Client: The target is Late endosomal/lysosomal adaptor and MAPK and MTOR activator 5, from Caenorhabditis.

Target sequence: MEAKLNQNIQKMMTHVGANGVCVADINGLPMISKGNLDSRIAASSTLMMSDARNFSNSTKNENPIITLHSTNGSKLTIVNKLGETVTLHSK

Starting binder: MIKLNENAERRAEITYPGDGLKITLSIKGPSENLKEIIRRLKEEYRKAVRRRRRSKGSKKATRYEILFLLAMAFLQFVGEDFYADF

A model of the two together, with the target as the first chain:
């Protein structure tokens, strides 16, 4: 089971060009982290996604996308997929 | 609070695809500007919330809440040792 999940995460990281990933469950607990992202960010990413969702009163109720850009080209992307908060680091 | 070079520009943005809404916070200069920006956003957020208590969910109050969230995101991720690149 762990090997298959790790393979799927690694394929995703290669496909999108990510240097790190952290996946958190709906409670903000880390499910997996790889690369240069530490599992300690799971709670922060989940809370930010939850707050961002609460600010939307749209009838469409879509999950927002949060992106942080640094001056050296580094990017953090926080998305929700199937109830899980995924944080990606890329450059 | 952020110890990056003085000319660094950082950008945080949030996109709500369903509404076509995109809000961007750009921060230039030394890390002291981030702390001041957070303080000012917190004050404007408090003012907007007070007005909103009588209104029907003012978009202005929601915008300051989102800007505050984006500013706090920089504080959270840059202040931790994981993201020396920011």
């Amino acid at each position: 089971m762990e090997a298959k999940l790790n393979q799927n995460i690694q394929k995703m990281m290669t496909h999108v060009g990510a240097n790190g990933v952290c996946v958190a469950d709906i409670n903000g607990l880390p499910m997996i982290s790889k690369g240069n992202l530490d599992s300690r960010i799971a709670a922060s990413s989940t809370l930010m996604m939850s707050d961002a969702r609460n600010f939307s009163n749209s009838t469409k109720n879509e999950n927002p996308i949060i992106t942080l850009h640094s001056t050296n080209g580094s990017k953090l992307t926080i998305v929700n997929k199937l109830g899980e908060t995924v944080t990606l680091h890329s450059k | 609070m952020i110890k990056l070079n003085e000319n660094a520009e950082r950008r945080a943005e949030i996109t709500y695809p369903g509404d076509g809404l995109k809000i961007t916070l750009s921060i230039k200069g030394p890390s002291e500007n981030l702390k001041e920006i957070i303080r000012r956003l917190k004050e404007e957020y408090r003012k907007a919330v007070r007005r909103r208590r009588r209104s029907k969910g003012s978009k202005k109050a929601t915008r300051y809440e989102i800007l505050f969230l984006l500013a706090m995101a920089f504080l959270q991720f840059v202040g931790e040792d994981f993201y020396a690149d920011f």

Consultant: All structures and changes in binding discussed here are predictions, not measurements.

Client: What do E65D and F82H do to the starting binder?

Consultant: Computed binding goes down. In the binder's second helix, Glu65 lies against target Phe55, and Phe82 against target Asp38 and Ile41. A shorter acid and a more polar ring may cover these less well, but the mutant cannot be placed reliably. The starting design remains the baseline.

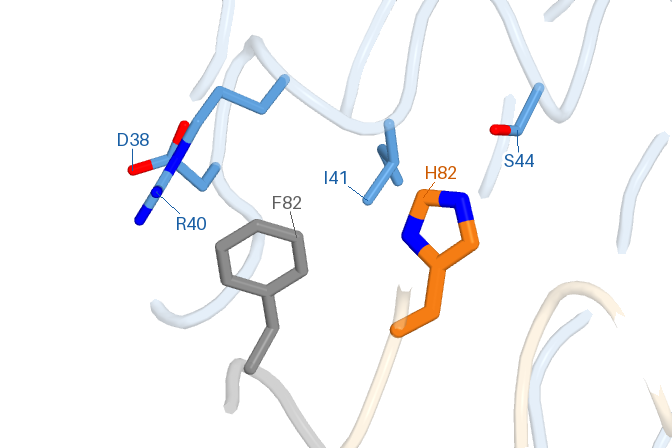
F82H near target Asp38, Arg40, Ile41 and Ser44, with the old side chain gray, the new one orange and target residues blue. Each close-up shows one of several predicted models, with close polar atoms joined by dashes; a bond that most other predictions lack is treated as absent in the text.

Client: How about I2F with L69R?

Consultant: This mutant is superior by the score and becomes the baseline. Binder position 2 makes no steady contact either way. In the second helix, Leu69 packs against target Met48, Asp51, Ala52 and Phe55, whereas Arg69 forms a salt bridge with Asp51. The charge pairing may help, but neighboring contacts also change, and neither substitution is tested alone.

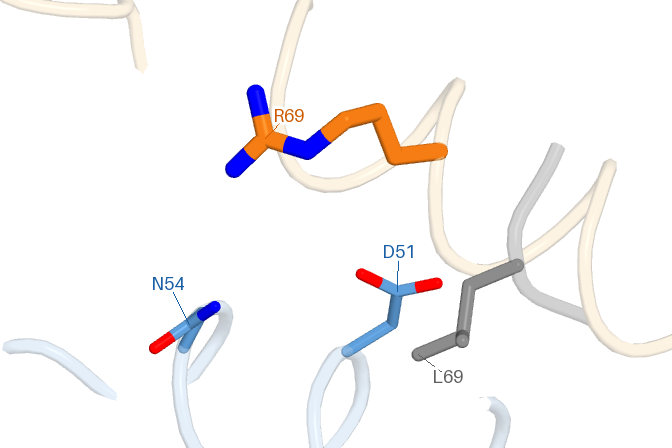
L69R beside target Asp51 and Asn54.

Client: And L70Y with E80R?

Consultant: They are predicted to weaken binding greatly, leaving no dependable pose. On the baseline's second helix, Leu70 fits against target Asp51, Ala52 and Phe55, and Glu80 hydrogen-bonds to target Ser44. Tyrosine may be too bulky, and arginine would bring positive charge near target Arg40.

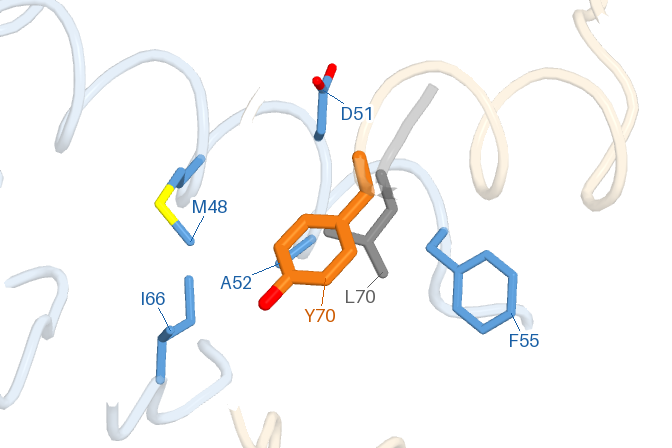
L70Y among target Met48, Asp51, Ala52, Phe55 and Ile66.

Client: What happens with L67D and F74W?

Consultant: Computed binding falls sharply. In the same binder helix, Leu67 touches target Phe55, and Phe74 touches target Met48 and Leu68. The mutant's placement is uncertain, but burying an acid or forcing in a larger ring could each disrupt this hydrophobic face.

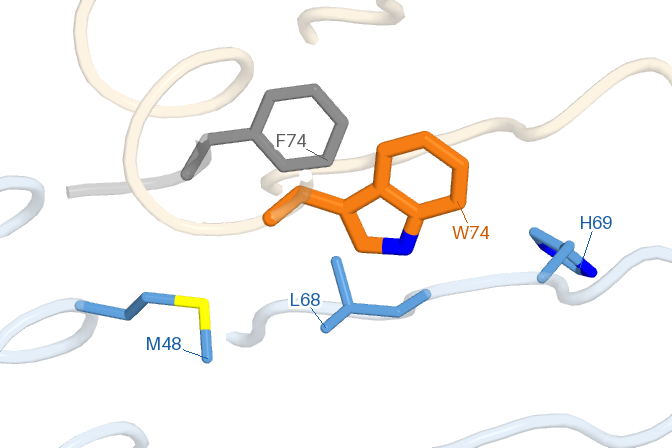
F74W near target Met48, Leu68 and His69.

Client: What about Y16V plus D85S?

Consultant: That pair is inferior by the score. Tyr16, on the binder's first strand, hydrogen-bonds to the backbone of target Ala52 and packs against Ala52, Ser56 and Pro64; valine reaches only Glu62 and Pro64. In the binder's tail, Ser85 loses the hydrogen bonds Asp85 makes to target Ser70, Asn72 and Ser74. Either loss could matter.

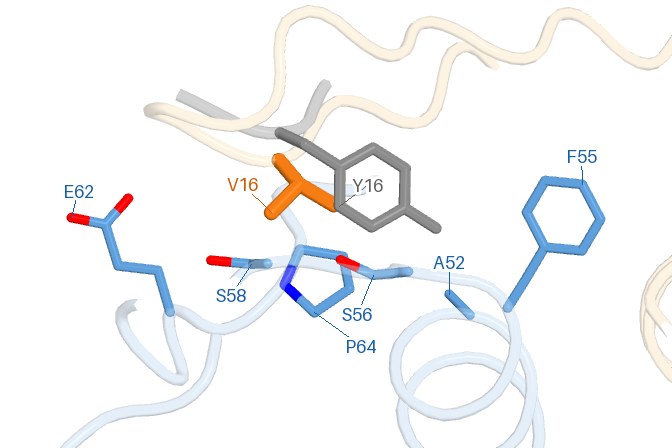
Y16V with target Ala52, Phe55, Ser56, Ser58, Glu62 and Pro64.

Client: How do Q76L and Y83H fare?

Consultant: Computed binding drops steeply, and no convincing complex emerges. The binder's helical Gln76 has no steady contact in this baseline, while Tyr83, in the tail, rests on target Leu37, Leu76 and His89. A smaller, more polar histidine might suit those leucines poorly.

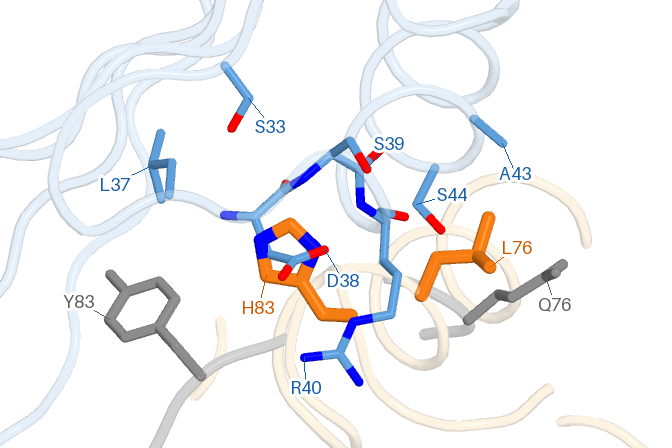
Y83H and Q76L near target Leu37, Asp38, Arg40 and Ser44.

Client: Suppose we make R63L and D85N.

Consultant: The mutant is predicted to weaken binding. Position 63, in the binder's second helix, touches target Phe55 with either side chain. Asn85 keeps none of the aspartate's hydrogen bonds despite its similar shape. The binder also shifts, taking its Leu70 off target Asp51 and Ala52, so the cause is hard to locate.

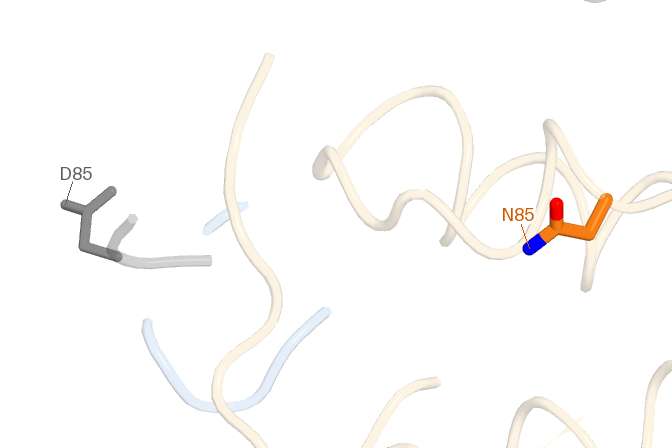
D85N, with no target residue near enough to be drawn.

Client: What of L67N with F86Y?

Consultant: It is far inferior by the score, with no trustworthy pose. The binder's terminal Phe86 nestles against target Leu68, His69, Ser70, Ser74 and Leu76, where an added hydroxyl may not fit. Both polar replacements of binder Leu67 accompany large losses, suggesting it should stay hydrophobic beside target Phe55.

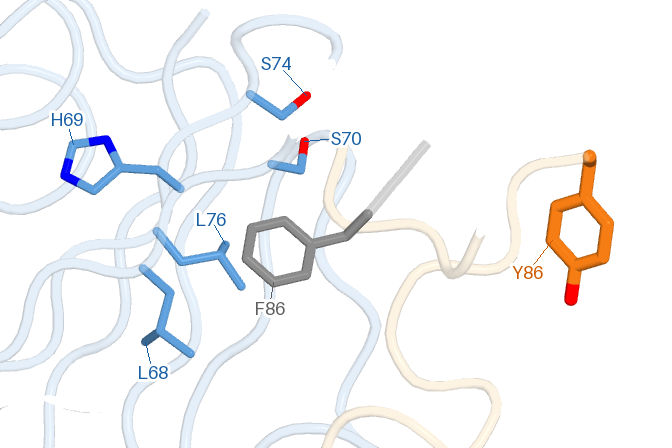
F86Y against target Leu68, His69, Ser70, Ser74 and Leu76.

Client: And R10I together with F77I?

Consultant: Computed binding goes up, making this the baseline. On the binder's first strand, Arg10 only grazes target His69, while Ile10 packs against target Ser70. In the helix, Phe77 spreads over target Ile41, Ser44, Ser45, Leu68, Leu76 and Ile78; Ile77 settles on Ser44, Met48 and Leu68. Binder Phe2 also reaches the target now. Isoleucine favors strands and is compact, so either substitution might improve the fit.

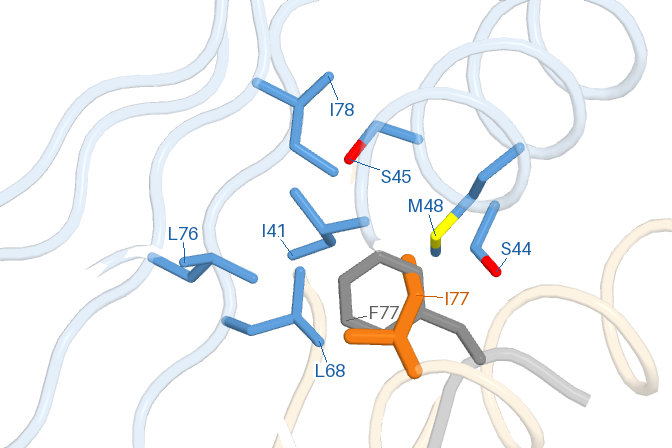
F77I among target Ile41, Ser44, Ser45, Met48, Leu68, Leu76 and Ile78.

Client: What do E9Q and R63Q change?

Consultant: Computed binding holds steady, and the baseline stays. Position 9, on the binder's first strand, bonds to target Thr71 through its backbone, which glutamine preserves. Binder Gln63 trades packing on target Phe55 for a hydrogen bond to its backbone, perhaps an even exchange.

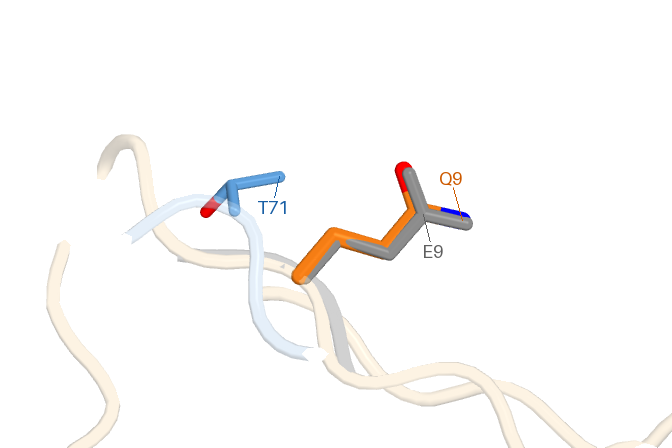
E9Q beside target Thr71.

Client: How about L21E and D81V?

Consultant: They are predicted to strengthen binding greatly, and both enter the baseline. On the binder's second strand, Leu21 merely brushes target Ser56, while Glu21 hydrogen-bonds to it. In the second helix, Asp81 hardly meets target Arg40, whereas Val81 packs against target Leu37 and Leu76. Covering those leucines with a nonpolar side chain plausibly helps, though the credit cannot be divided. Binder Phe2 loses its contacts.

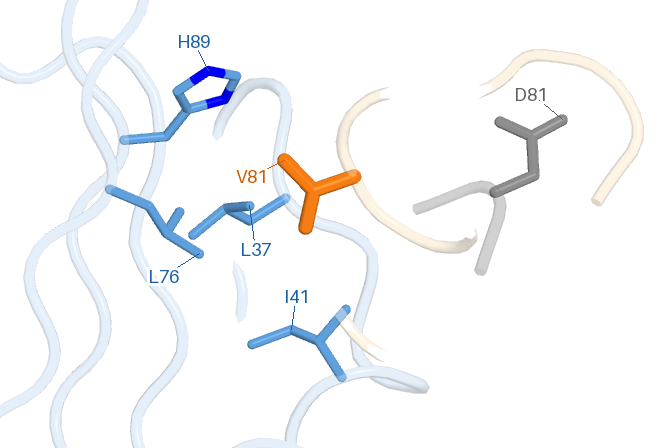
D81V near target Leu37, Ile41, Leu76 and His89.

Client: What follows from E9I with Y16D?

Consultant: Computed binding goes down. Binder Ile9 keeps the backbone bonds to target Thr71. Binder Asp16 hydrogen-bonds to target Ser56, but gives up the tyrosine's packing and its bond to target Ala52, and sits near the like-charged target Glu62. As with valine, losing the ring is a likely cost.

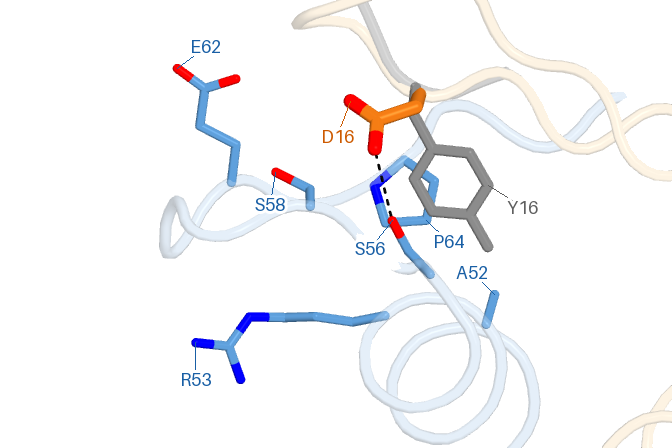
Y16D with target Ala52, Arg53, Ser56, Ser58, Glu62 and Pro64.

Client: And I14V plus E44Q?

Consultant: The mutant is level with the baseline by the score. On the binder's first strand, Val14 keeps target Pro64 and Ile66 but no longer reaches Ala52, apparently a tolerable loss. Position 44, in the binder's first helix, has no steady contact either way.

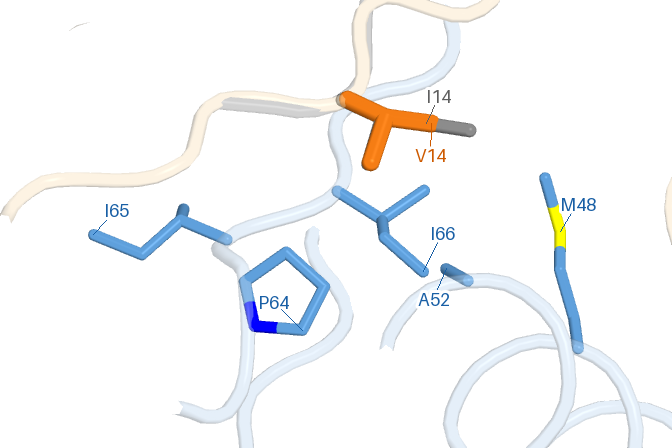
I14V near target Met48, Ala52, Pro64, Ile65 and Ile66.

Client: What about E21I and R63Y?

Consultant: This one is inferior by the score. Binder Ile21 loses the hydrogen bond to target Ser56. In this baseline, binder Arg63 hydrogen-bonds to target Asn57 and the Phe55 backbone; tyrosine retains only packing on Phe55. With glutamine tolerated and leucine also in a poorer mutant, position 63 may prefer a flexible polar side chain.

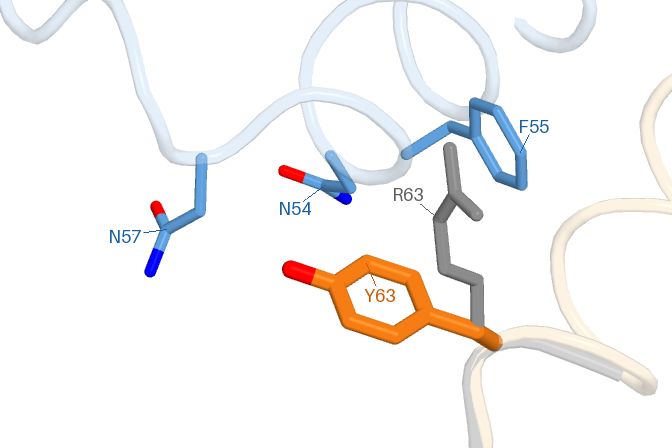
R63Y beside target Asn54, Phe55 and Asn57.

Client: How does R11P with E80S come out?

Consultant: Computed binding falls a long way. Binder Pro11 keeps a backbone bond to target His69, but proline lacks an amide hydrogen and suits strand pairing poorly; nearby, binder Glu9 loses its bonds to target Thr71. Binder Ser80 bonds to target Arg40 through its backbone, but loses the glutamate's packing on Arg40 and Ile41 and its bond to Ser44. Both could contribute.

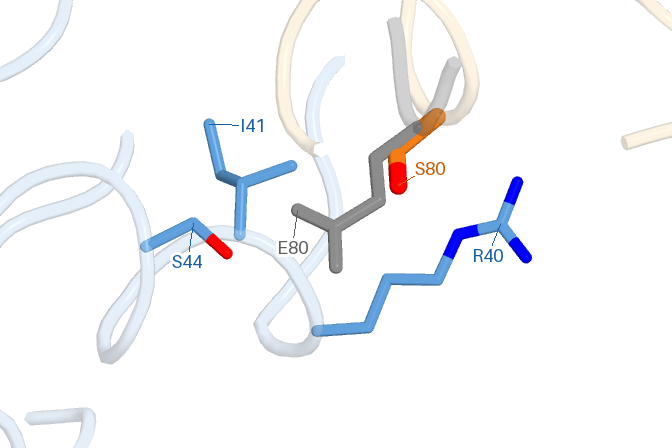
E80S near target Arg40, Ile41 and Ser44.

Client: Take R69H and F82Y.

Consultant: Predicted binding is essentially unchanged. Binder His69 scarcely touches target Asp51, but binder Arg52 takes over the salt bridge. Binder Tyr82 stays on target Ser70 and exchanges packing on Leu68 for a hydrogen bond to Ser74. These gains may offset the losses.

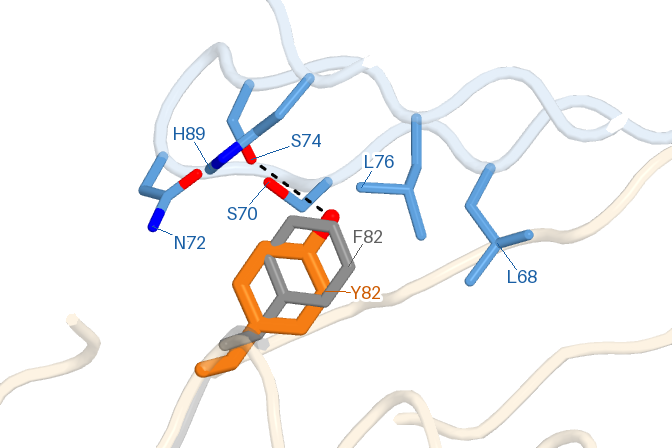
F82Y among target Leu68, Ser70, Asn72, Ser74, Leu76 and His89.

Client: What do G18S and E21K do?

Consultant: They leave computed binding about where it is. In the binder's loop, Ser18 keeps the backbone bond to target Glu62 and adds one from its side chain. Binder Lys21 loses the bond to target Ser56, so that bond seems dispensable, unless the serine compensates.

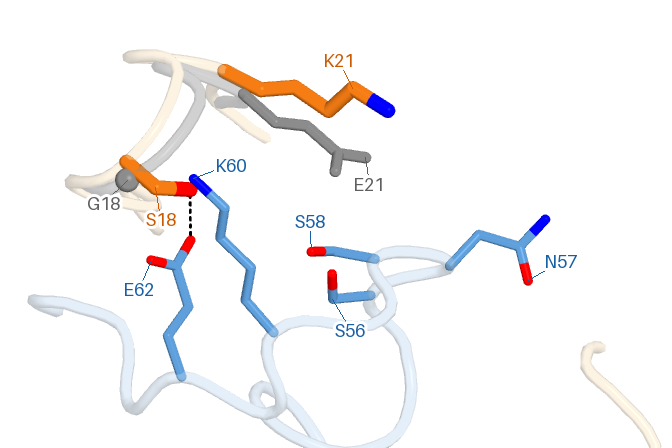
G18S and E21K near target Ser56, Asn57, Ser58, Lys60 and Glu62.

Client: And E9Y with I23M?

Consultant: The mutant is neither superior nor inferior by the score. Binder Tyr9 still pairs with the backbone of target Thr71 and now packs against it too. On the binder's second strand, Met23 touches target Phe55 as isoleucine does. Both positions appear flexible.

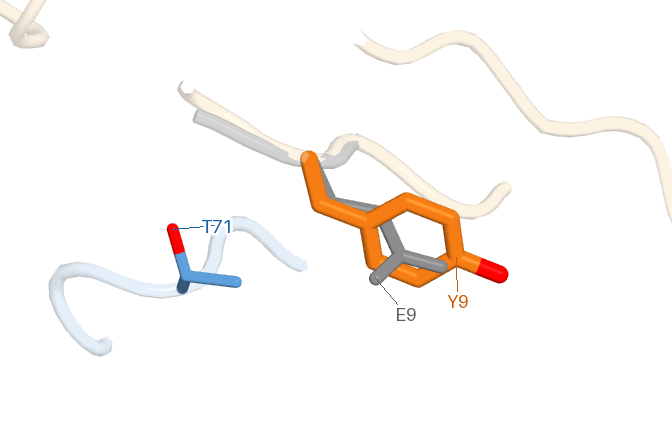
E9Y beside target Thr71.

Client: What about R69L and I77L?

Consultant: Computed binding stays much the same. Binder Leu69 loses the salt bridge and only skims target Asp51. Binder Leu77 keeps target Ser44, swapping Ser45 and Met48 for Ile41 and Leu76, while binder Tyr45 and Val49 gain target Leu47. That packing may compensate, so the salt bridge does not look essential here.

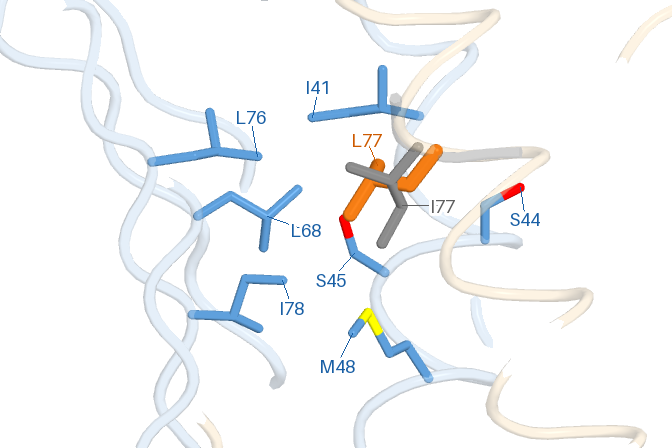
I77L among target Ile41, Ser44, Ser45, Met48, Leu68, Leu76 and Ile78.

Client: Which design comes out best overall?

Consultant: The one carrying I2F, R10I, L21E, L69R, F77I and D81V. It is far superior to the start by the score, and its interface is predicted with confidence.

Final binder: MFKLNENAEIRAEITYPGDGEKITLSIKGPSENLKEIIRRLKEEYRKAVRRRRRSKGSKKATRYEILFRLAMAFLQIVGEVFYADF

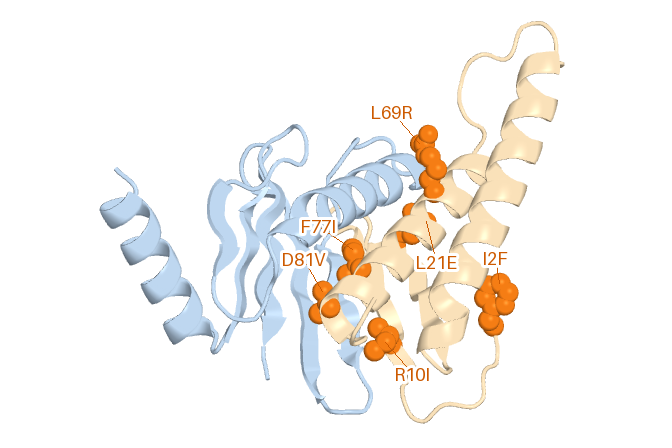
The final complex, with the target pale blue, the binder pale orange and side chains that differ from the start as orange spheres.

Client: So what does this target want from a binder?

Consultant: The predictions favor a strand and a helix working together, though paired substitutions make each position's role an inference. Binder residues 9, 11, 13 and 15 pair through their backbones with target Thr71, His69, Thr67 and Ile65. Position 9 accepts varied side chains, while isoleucine suits 10, isoleucine or valine suits 14, and tyrosine is favored at 16, against target Ala52, Ser56 and Pro64.

The binder's helix does best with a nonpolar face: Leu67 on target Phe55, Leu70 and Phe74 around target Met48, isoleucine or leucine at 77, and Val81 on target Leu37 and Leu76. Phenylalanine or tyrosine serves at 82. At the edges, the predictions favor arginine or glutamine at 63 and Glu80 beside target Arg40 and Ser44. Binder Arg69 and Glu21 make polar contacts that appear replaceable.

They disfavor proline in the pairing strand, polar residues at 67, small replacements for Tyr16, bulkier side chains at 70 or 74, and arginine or serine in place of Glu80.